Antibody mutations around a loop aspartate of an E. coli dehydrogenase

An aspartate, flanked by two leucines and a serine, sits on a loop of the target, the D-isomer specific 2-hydroxyacid dehydrogenase NAD-binding domain-containing protein of Escherichia coli. The binder is an antibody Fv whose heavy chain (HC) and light chain (LC) meet around it. All structures and binding outcomes here are computational predictions, not measured results.

Target sequence: MVHKALNANSISVAEMTILMMLSSSRKYVEIESQARNGKDIRLVGYELYQKNLGLIGLGAIGQHVAHIAHSMGMTITAHDPHIDKSKVPSYIELKSPDEIYQYSDVISLHLPLLDSTRNIINDSVFEKMKSSAILINTARGGLVDEKSLYTALSNQKIAFASEDIELRERSKELTELKNYSITPHAASFTDEADHNTMQISIKNVLQELEKE

Starting antibody: VH: EVQLQQSGPELVQPGASVKISCKTSGYTFTDSLSHWVKQSHGKSLEWIGGIDNLYGVTSYKQSFKDKATLTVDKSSSTAYMELNSLTSEDSAVYYCATDGHAYWGQGTLVTVSA VL: DILLTQSPAILSVSPGERVSFSCRASQSVDKRLHWFQQRINGSPRLLIEYATKLASGIPSRFSGSGSGTDFTLTINSVESEDIADYYCQQAYDDVLTFGSGTKLEIK

Predicted starting complex, target first:
Amino acid sequence: MVHKALNANSISVAEMTILMMLSSSRKYVEIESQARNGKDIRLVGYELYQKNLGLIGLGAIGQHVAHIAHSMGMTITAHDPHIDKSKVPSYIELKSPDEIYQYSDVISLHLPLLDSTRNIINDSVFEKMKSSAILINTARGGLVDEKSLYTALSNQKIAFASEDIELRERSKELTELKNYSITPHAASFTDEADHNTMQISIKNVLQELEKE
Amino acid sequence: EVQLQQSGPELVQPGASVKISCKTSGYTFTDSLSHWVKQSHGKSLEWIGGIDNLYGVTSYKQSFKDKATLTVDKSSSTAYMELNSLTSEDSAVYYCATDGHAYWGQGTLVTVSA
Amino acid sequence: DILLTQSPAILSVSPGERVSFSCRASQSVDKRLHWFQQRINGSPRLLIEYATKLASGIPSRFSGSGSGTDFTLTINSVESEDIADYYCQQAYDDVLTFGSGTKLEIK
């Protein structure tokens, strides 16, 4: 029996999350695309230094993101109702979801998809967010109500959103917005994630064989 | 035309196991969850648990953690629930449903004979 | 687990009457409460999602209201095809729960 490789890709996904945060704040994709077309376009972006990162979910990926973002000089807040508070690093301040929506410059989702989390990011959440906020989703497309997201981005209720999900989960109209970026569920596609998954699977198989 | 087609009725003896299938079509299976619900005769609906069809992550009502096992086969777009150590209290209709319980299967009657 | 209390257990009304079903949660579930209909020998059918949103294909005589702990399903003019059991369900907690149901009977 091959066990699922727990945490095998958490660093890869965390690094992708940081990349998506920086790409969104610096408008990297648009600038690079325009340069490839010979256009000398400079778009004004934002530093993440001293900005507030709000994490919804504080599992392995969320904690790695928190560590890196803290090292970049960000203030870290998080919400996870299932976390053991005694094991949370002191630089992470635990907050309610509404506090995170209201005060964060960047919000990053690290939740499983459940009926309780389906469409948890919806119209009422976008109304609470800063107009300068950036939404990052490396988890599942079902966490964000697509109609609400399209409306929020089109009306500039938030500044930017970036998602790493299956392309078919989003409409062409959304993916064509200039303040939206999507990658095709690619966050775990690294050499290291492949090697870690294989090593964990081999270890689990060896443990099963040692049981007789 | 979302469809959830469950396997047929089961008549089983106490102590046996049964595995109910839920074959789906009309939507992208891996974008959704699969839920399982029990309904004893003349009684309310009781949520058993759910599974993320992409990652296989499960959640269970506490009373079903040792009774039910949820799995999926992504290649056939089919969800499964296995019930073990059956007793007469397990006699019921069992439903599968999509995320949000927007679409339901036709139900599978399980009868545990004395 | 979040307890959902439905009342009354049975509603008996004449065709064309307005009827209301009550669901009370043991704690706030915000708007993450859904309503289902189950006709005799049928599978449950989603009527209302997120307390107030009419599901696809459901007649406009059905409506939902409420937030927090108190929720109401209303049929503004009952028809004979509405004979069924009606259930509320919360999707606020990771462990989902259903109410005990209310049976609608037509006189």

Numbering is sequential along each chain, and residues without HC or LC belong to the target. The aspartate is Asp115, with Arg118, Arg140 and Arg168 elsewhere in the site. Each variant is built on and compared with the template, the best design so far.

HC Thr28, in CDR-H1, rests against Arg168. Is HC T28L expected to enhance or reduce affinity? It is expected to reduce it sharply. The model cannot place this variant reliably, so its contacts are unknown. A larger, purely nonpolar side chain may suit this charged patch poorly.

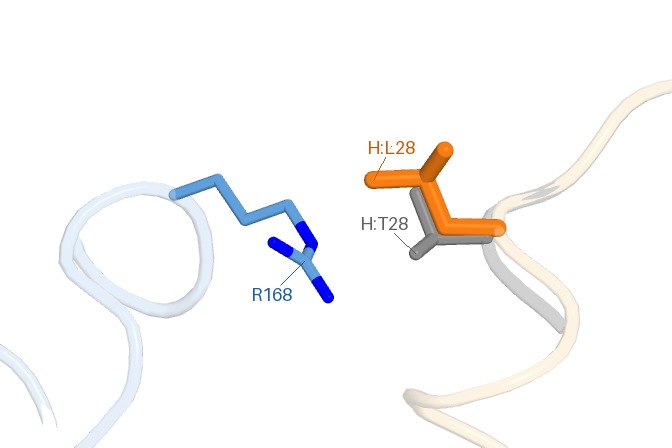
HC T28L laid onto the template's pose beside Arg168, with the old side chain gray, the new one orange and target residues blue. These views use one predicted model apiece and draw its polar contacts as dashes; the text counts only contacts that most of the models share.

The backbone of HC Gly100, in CDR-H3, hydrogen-bonds to Asp115. Does HC G100D strengthen predicted binding? No, it becomes far weaker, and no dependable pose emerges. The added carboxylate probably crowds Asp115 and repels its negative charge.

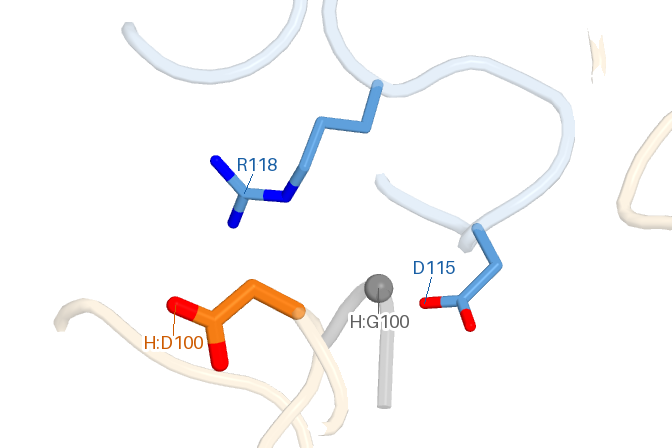
HC G100D with Asp115 and Arg118.

HC Leu33, in CDR-H1, lies against Leu113, Leu114 and Asp115. Suppose HC L33F is said to impair recognition: is that true? True, predicted recognition is badly impaired and the docking becomes uncertain. Phenylalanine keeps the hydrophobic character, so its rigid, wider ring is the likely problem.

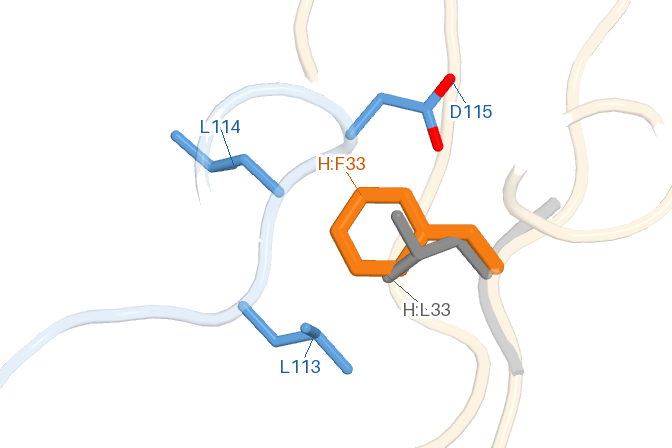
HC L33F with Leu113, Leu114 and Asp115.

LC Tyr50, in CDR-L2, grazes Arg118 and Asn119, while LC Leu96, in CDR-L3, contacts Asp115. True or false: would LC Y50K+L96H outperform the template? False, it is predicted to do far worse, with no trustworthy pose. Lysine might repel Arg118 and histidine might fit poorly against Asp115, but their effects cannot be separated.

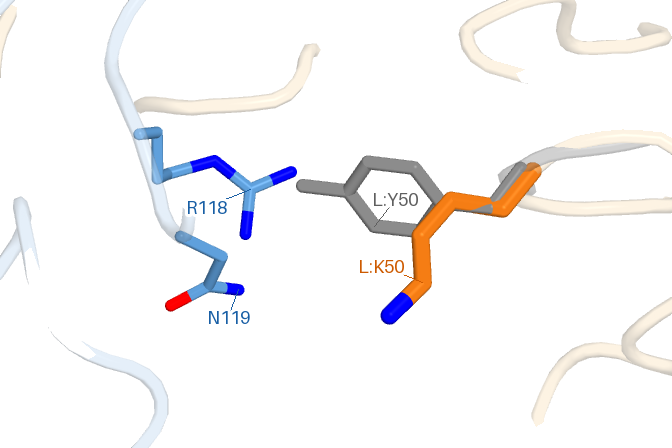
LC Y50K laid onto the template's pose beside Arg118 and Asn119.

Is binding lost with LC L96R alone, which replaces that same leucine against Asp115? Yes, predicted binding declines steeply, and the antibody finds no settled position. A salt bridge looks attractive on paper, but arginine probably needs more room than this spot offers.

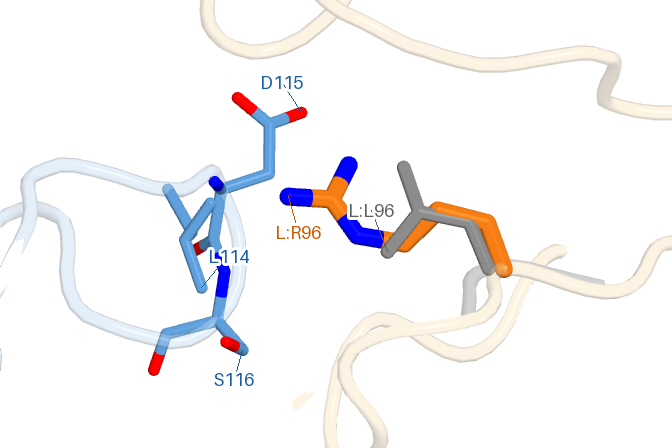
LC L96R laid onto the template's pose beside Leu114, Asp115 and Ser116.

HC Ser32 only brushes Arg140, and neighboring HC Leu33 covers Leu113 to Asp115. Is HC S32R+L33F expected to raise or lower affinity? It is expected to lower it greatly, leaving the pose unresolved. HC L33F does that by itself, so all this shows is that the arginine provides no rescue.

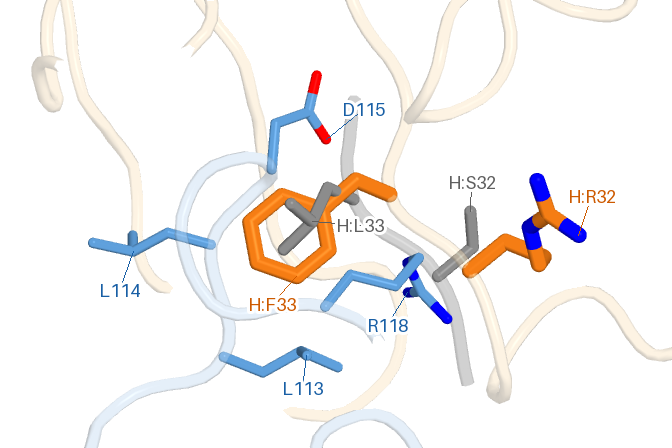
HC S32R+L33F with Leu113, Leu114, Asp115 and Arg118.

HC Val57, in CDR-H2, has no lasting contact with the target. Does HC V57E strengthen binding? Yes, modelled binding is stronger, and this variant becomes the template. The glutamate just reaches Pro112, too light a contact to explain the gain.

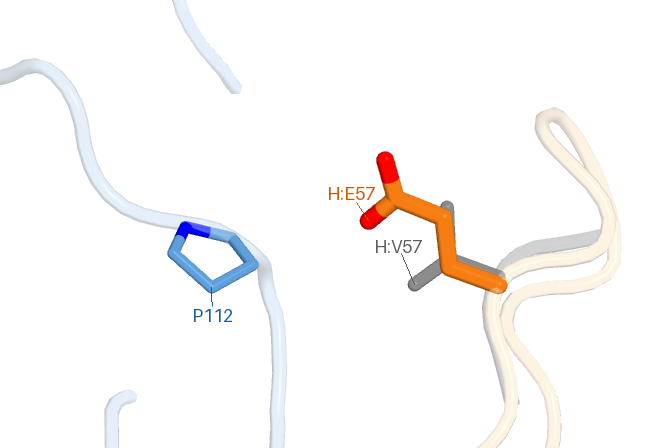
HC V57E with Pro112.

LC Asp94, in CDR-L3, hydrogen-bonds to His82 and Ser116 and leans on Leu114. Is it true that LC D94M would impair recognition? Not true, predicted recognition holds about steady, and the template stays. Methionine keeps the Leu114 contact but loses both hydrogen bonds. Either those bonds add little or nonpolar packing makes up for them.

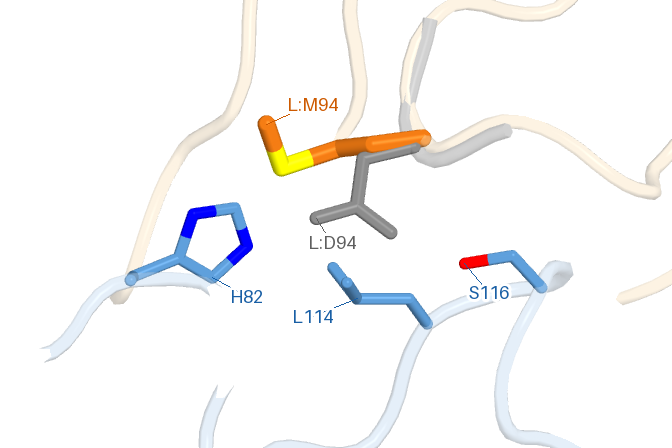
LC D94M with His82, Leu114 and Ser116.

True or false: would LC L96N, in place of the leucine packed against Asp115, beat the template? False, it is predicted to fall far short. Asparagine scarcely reaches Asp115, and LC Asp94 loses its contact with Leu114. Taken with LC L96R, this suggests that leucine's nonpolar shape matters more than a polar partner for Asp115.

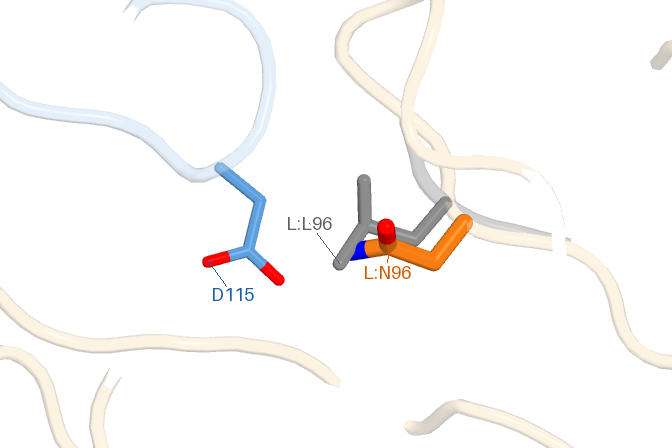
LC L96N with Asp115.

HC Asp31, in CDR-H1, forms a salt bridge with Arg168 and a backbone hydrogen bond to Arg140, but also presses against the like-charged Glu169. Is binding lost with HC D31G? No, predicted binding is gained, and the mutation joins the template. Glycine only skims Leu113, Arg140, Glu166 and Glu169, while new hydrogen bonds link HC Thr30 to Glu166 and LC Tyr50 to Arg118. These bonds and the relief of repulsion plausibly outweigh the lost salt bridge.

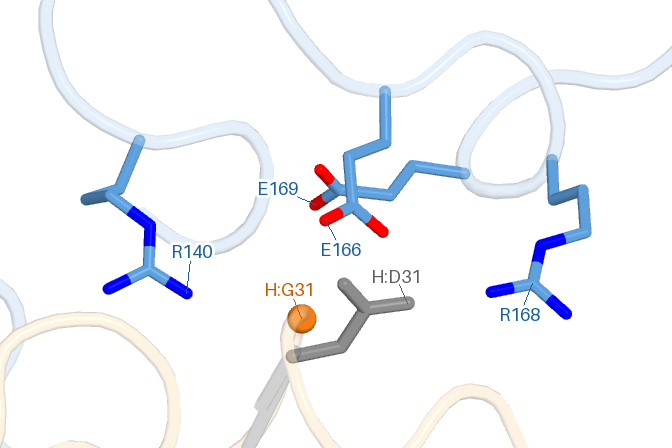
HC D31G with Arg140, Glu166, Arg168 and Glu169.

HC Thr30 now hydrogen-bonds to Glu166 and, through its backbone, to Arg140, while HC Gly100 bonds to Asp115. Is HC T30H+G100D expected to enhance or reduce affinity? A large reduction is expected, with no credible pose. HC G100D is already damaging alone, so the histidine cannot be judged.

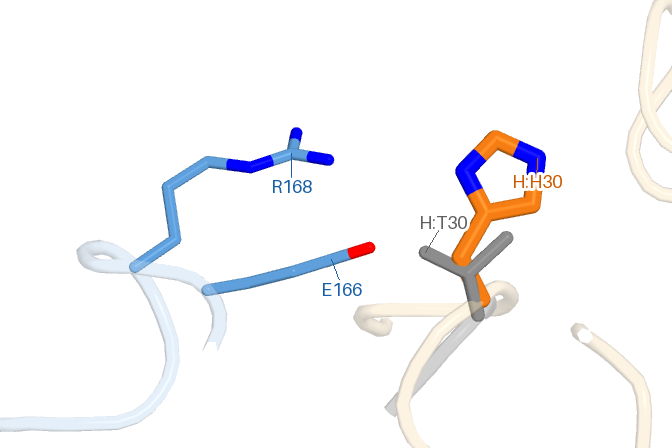
HC T30H laid onto the template's pose beside Glu166 and Arg168.

HC Asp99, in CDR-H3, packs against Arg118 and forms a salt bridge with it. Does HC D99E tighten binding? No, it is computed to be much weaker. The salt bridge survives and HC Thr28 gains contact with Arg168, but LC Tyr50 loses its hydrogen bonds to the side chain and backbone of Arg118. The extra methylene may disturb an arrangement that lets both antibody chains hold one arginine.

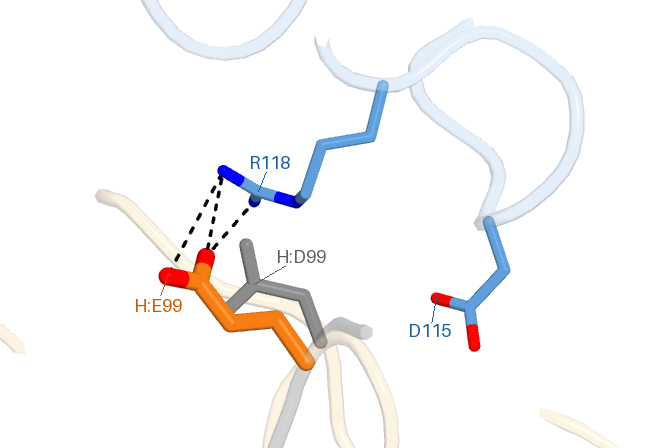
HC D99E with Asp115 and Arg118.

HC Leu54, in CDR-H2, contacts Arg140 and His185, and LC Tyr92, in CDR-L3, lightly touches Ser116. Is it true that HC L54Y+LC Y92F would impair recognition? Not true, recognition is predicted to improve, and both mutations enter the template. HC Tyr54 packs against His185, and LC Phe92 still only grazes Ser116. HC Tyr55 gains contact with Leu6 and a hydrogen bond to His185, and HC Thr28 meets Glu166. Better seating around His185 is a plausible cause, though neither mutation is tested alone.

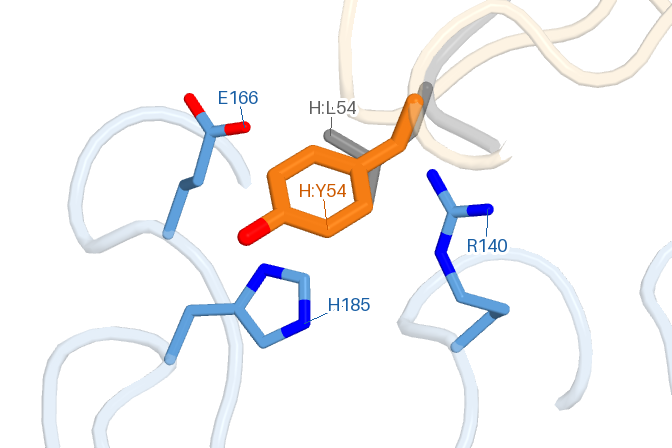
HC L54Y with Arg140, Glu166 and His185.

LC Tyr50 now hydrogen-bonds to Arg118 and Asn119 and lies against the latter, while LC Asp94 contacts Leu114 and bonds to Ser116. True or false: would LC Y50A+D94E outperform the template? False, it is predicted to bind far less well. Alanine makes no stable contact, glutamate keeps only Leu114, the pose moves, and HC Glu57 loses a contact with His3. Since methionine is tolerated at LC 94, the missing tyrosine is the likelier cause, but it is not isolated.

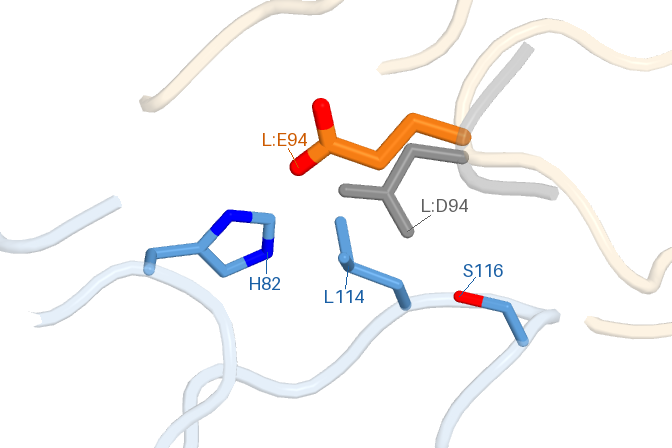
LC D94E with His82, Leu114 and Ser116.

HC Asp52, in CDR-H2, forms a salt bridge with Arg140. Is binding lost with HC D52E? Yes, predicted binding drops heavily. The bridge persists, HC Leu33 picks up contact with Asp115, and HC Thr28 leaves Glu166. These small shifts do not explain so large a loss, although the longer side chain may strain the fit.

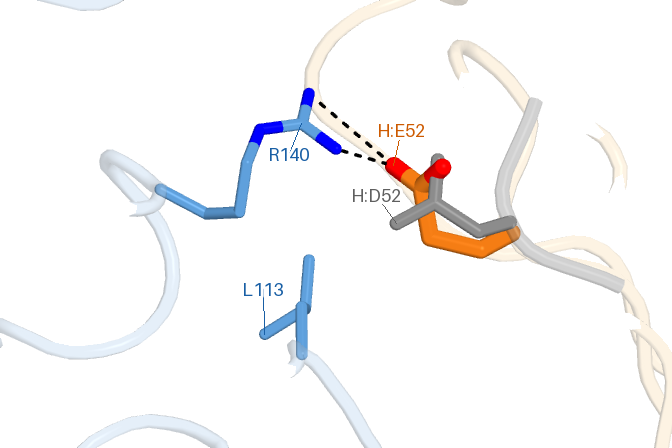
HC D52E with Leu113 and Arg140.

The best design carries HC D31G+L54Y+V57E and LC Y92F. It has a confidently modelled interface and is predicted to bind far better than the starting antibody.

Final antibody: VH: EVQLQQSGPELVQPGASVKISCKTSGYTFTGSLSHWVKQSHGKSLEWIGGIDNYYGETSYKQSFKDKATLTVDKSSSTAYMELNSLTSEDSAVYYCATDGHAYWGQGTLVTVSA VL: DILLTQSPAILSVSPGERVSFSCRASQSVDKRLHWFQQRINGSPRLLIEYATKLASGIPSRFSGSGSGTDFTLTINSVESEDIADYYCQQAFDDVLTFGSGTKLEIK

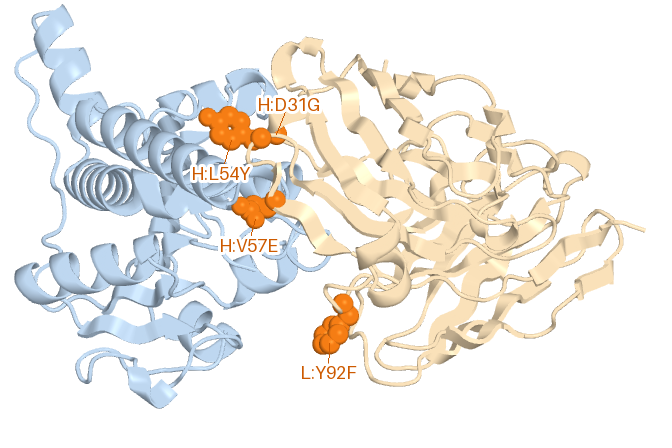
The whole final complex, with the target pale blue, the antibody pale orange and side chains that differ from the start as orange spheres.

The predictions favor a close fit around the loop from Leu113 to Asn119. HC His35, Gly100 and His101 and LC Arg32 hydrogen-bond to Asp115, while LC Ala91 and Leu96 pack against it and HC Leu33 covers the two target leucines. The predictions favor keeping glycine at HC 100 and leucine at HC 33 and LC 96, and avoiding added bulk or charge there.

For the arginines, they favor short acidic partners: HC Asp99 for Arg118 and HC Asp52 for Arg140. Glutamate does much worse at both, even with the salt bridge intact. LC Tyr50 appears worth keeping for its hydrogen bonds to Arg118 and Asn119.

Toward the edges, they favor small polar threonines at HC 28 and 30, glycine over an acid at HC 31 beside Glu169, glutamate at HC 57, and probably tyrosines at HC 54 and 55 against His185. LC 94 accepts either aspartate or methionine.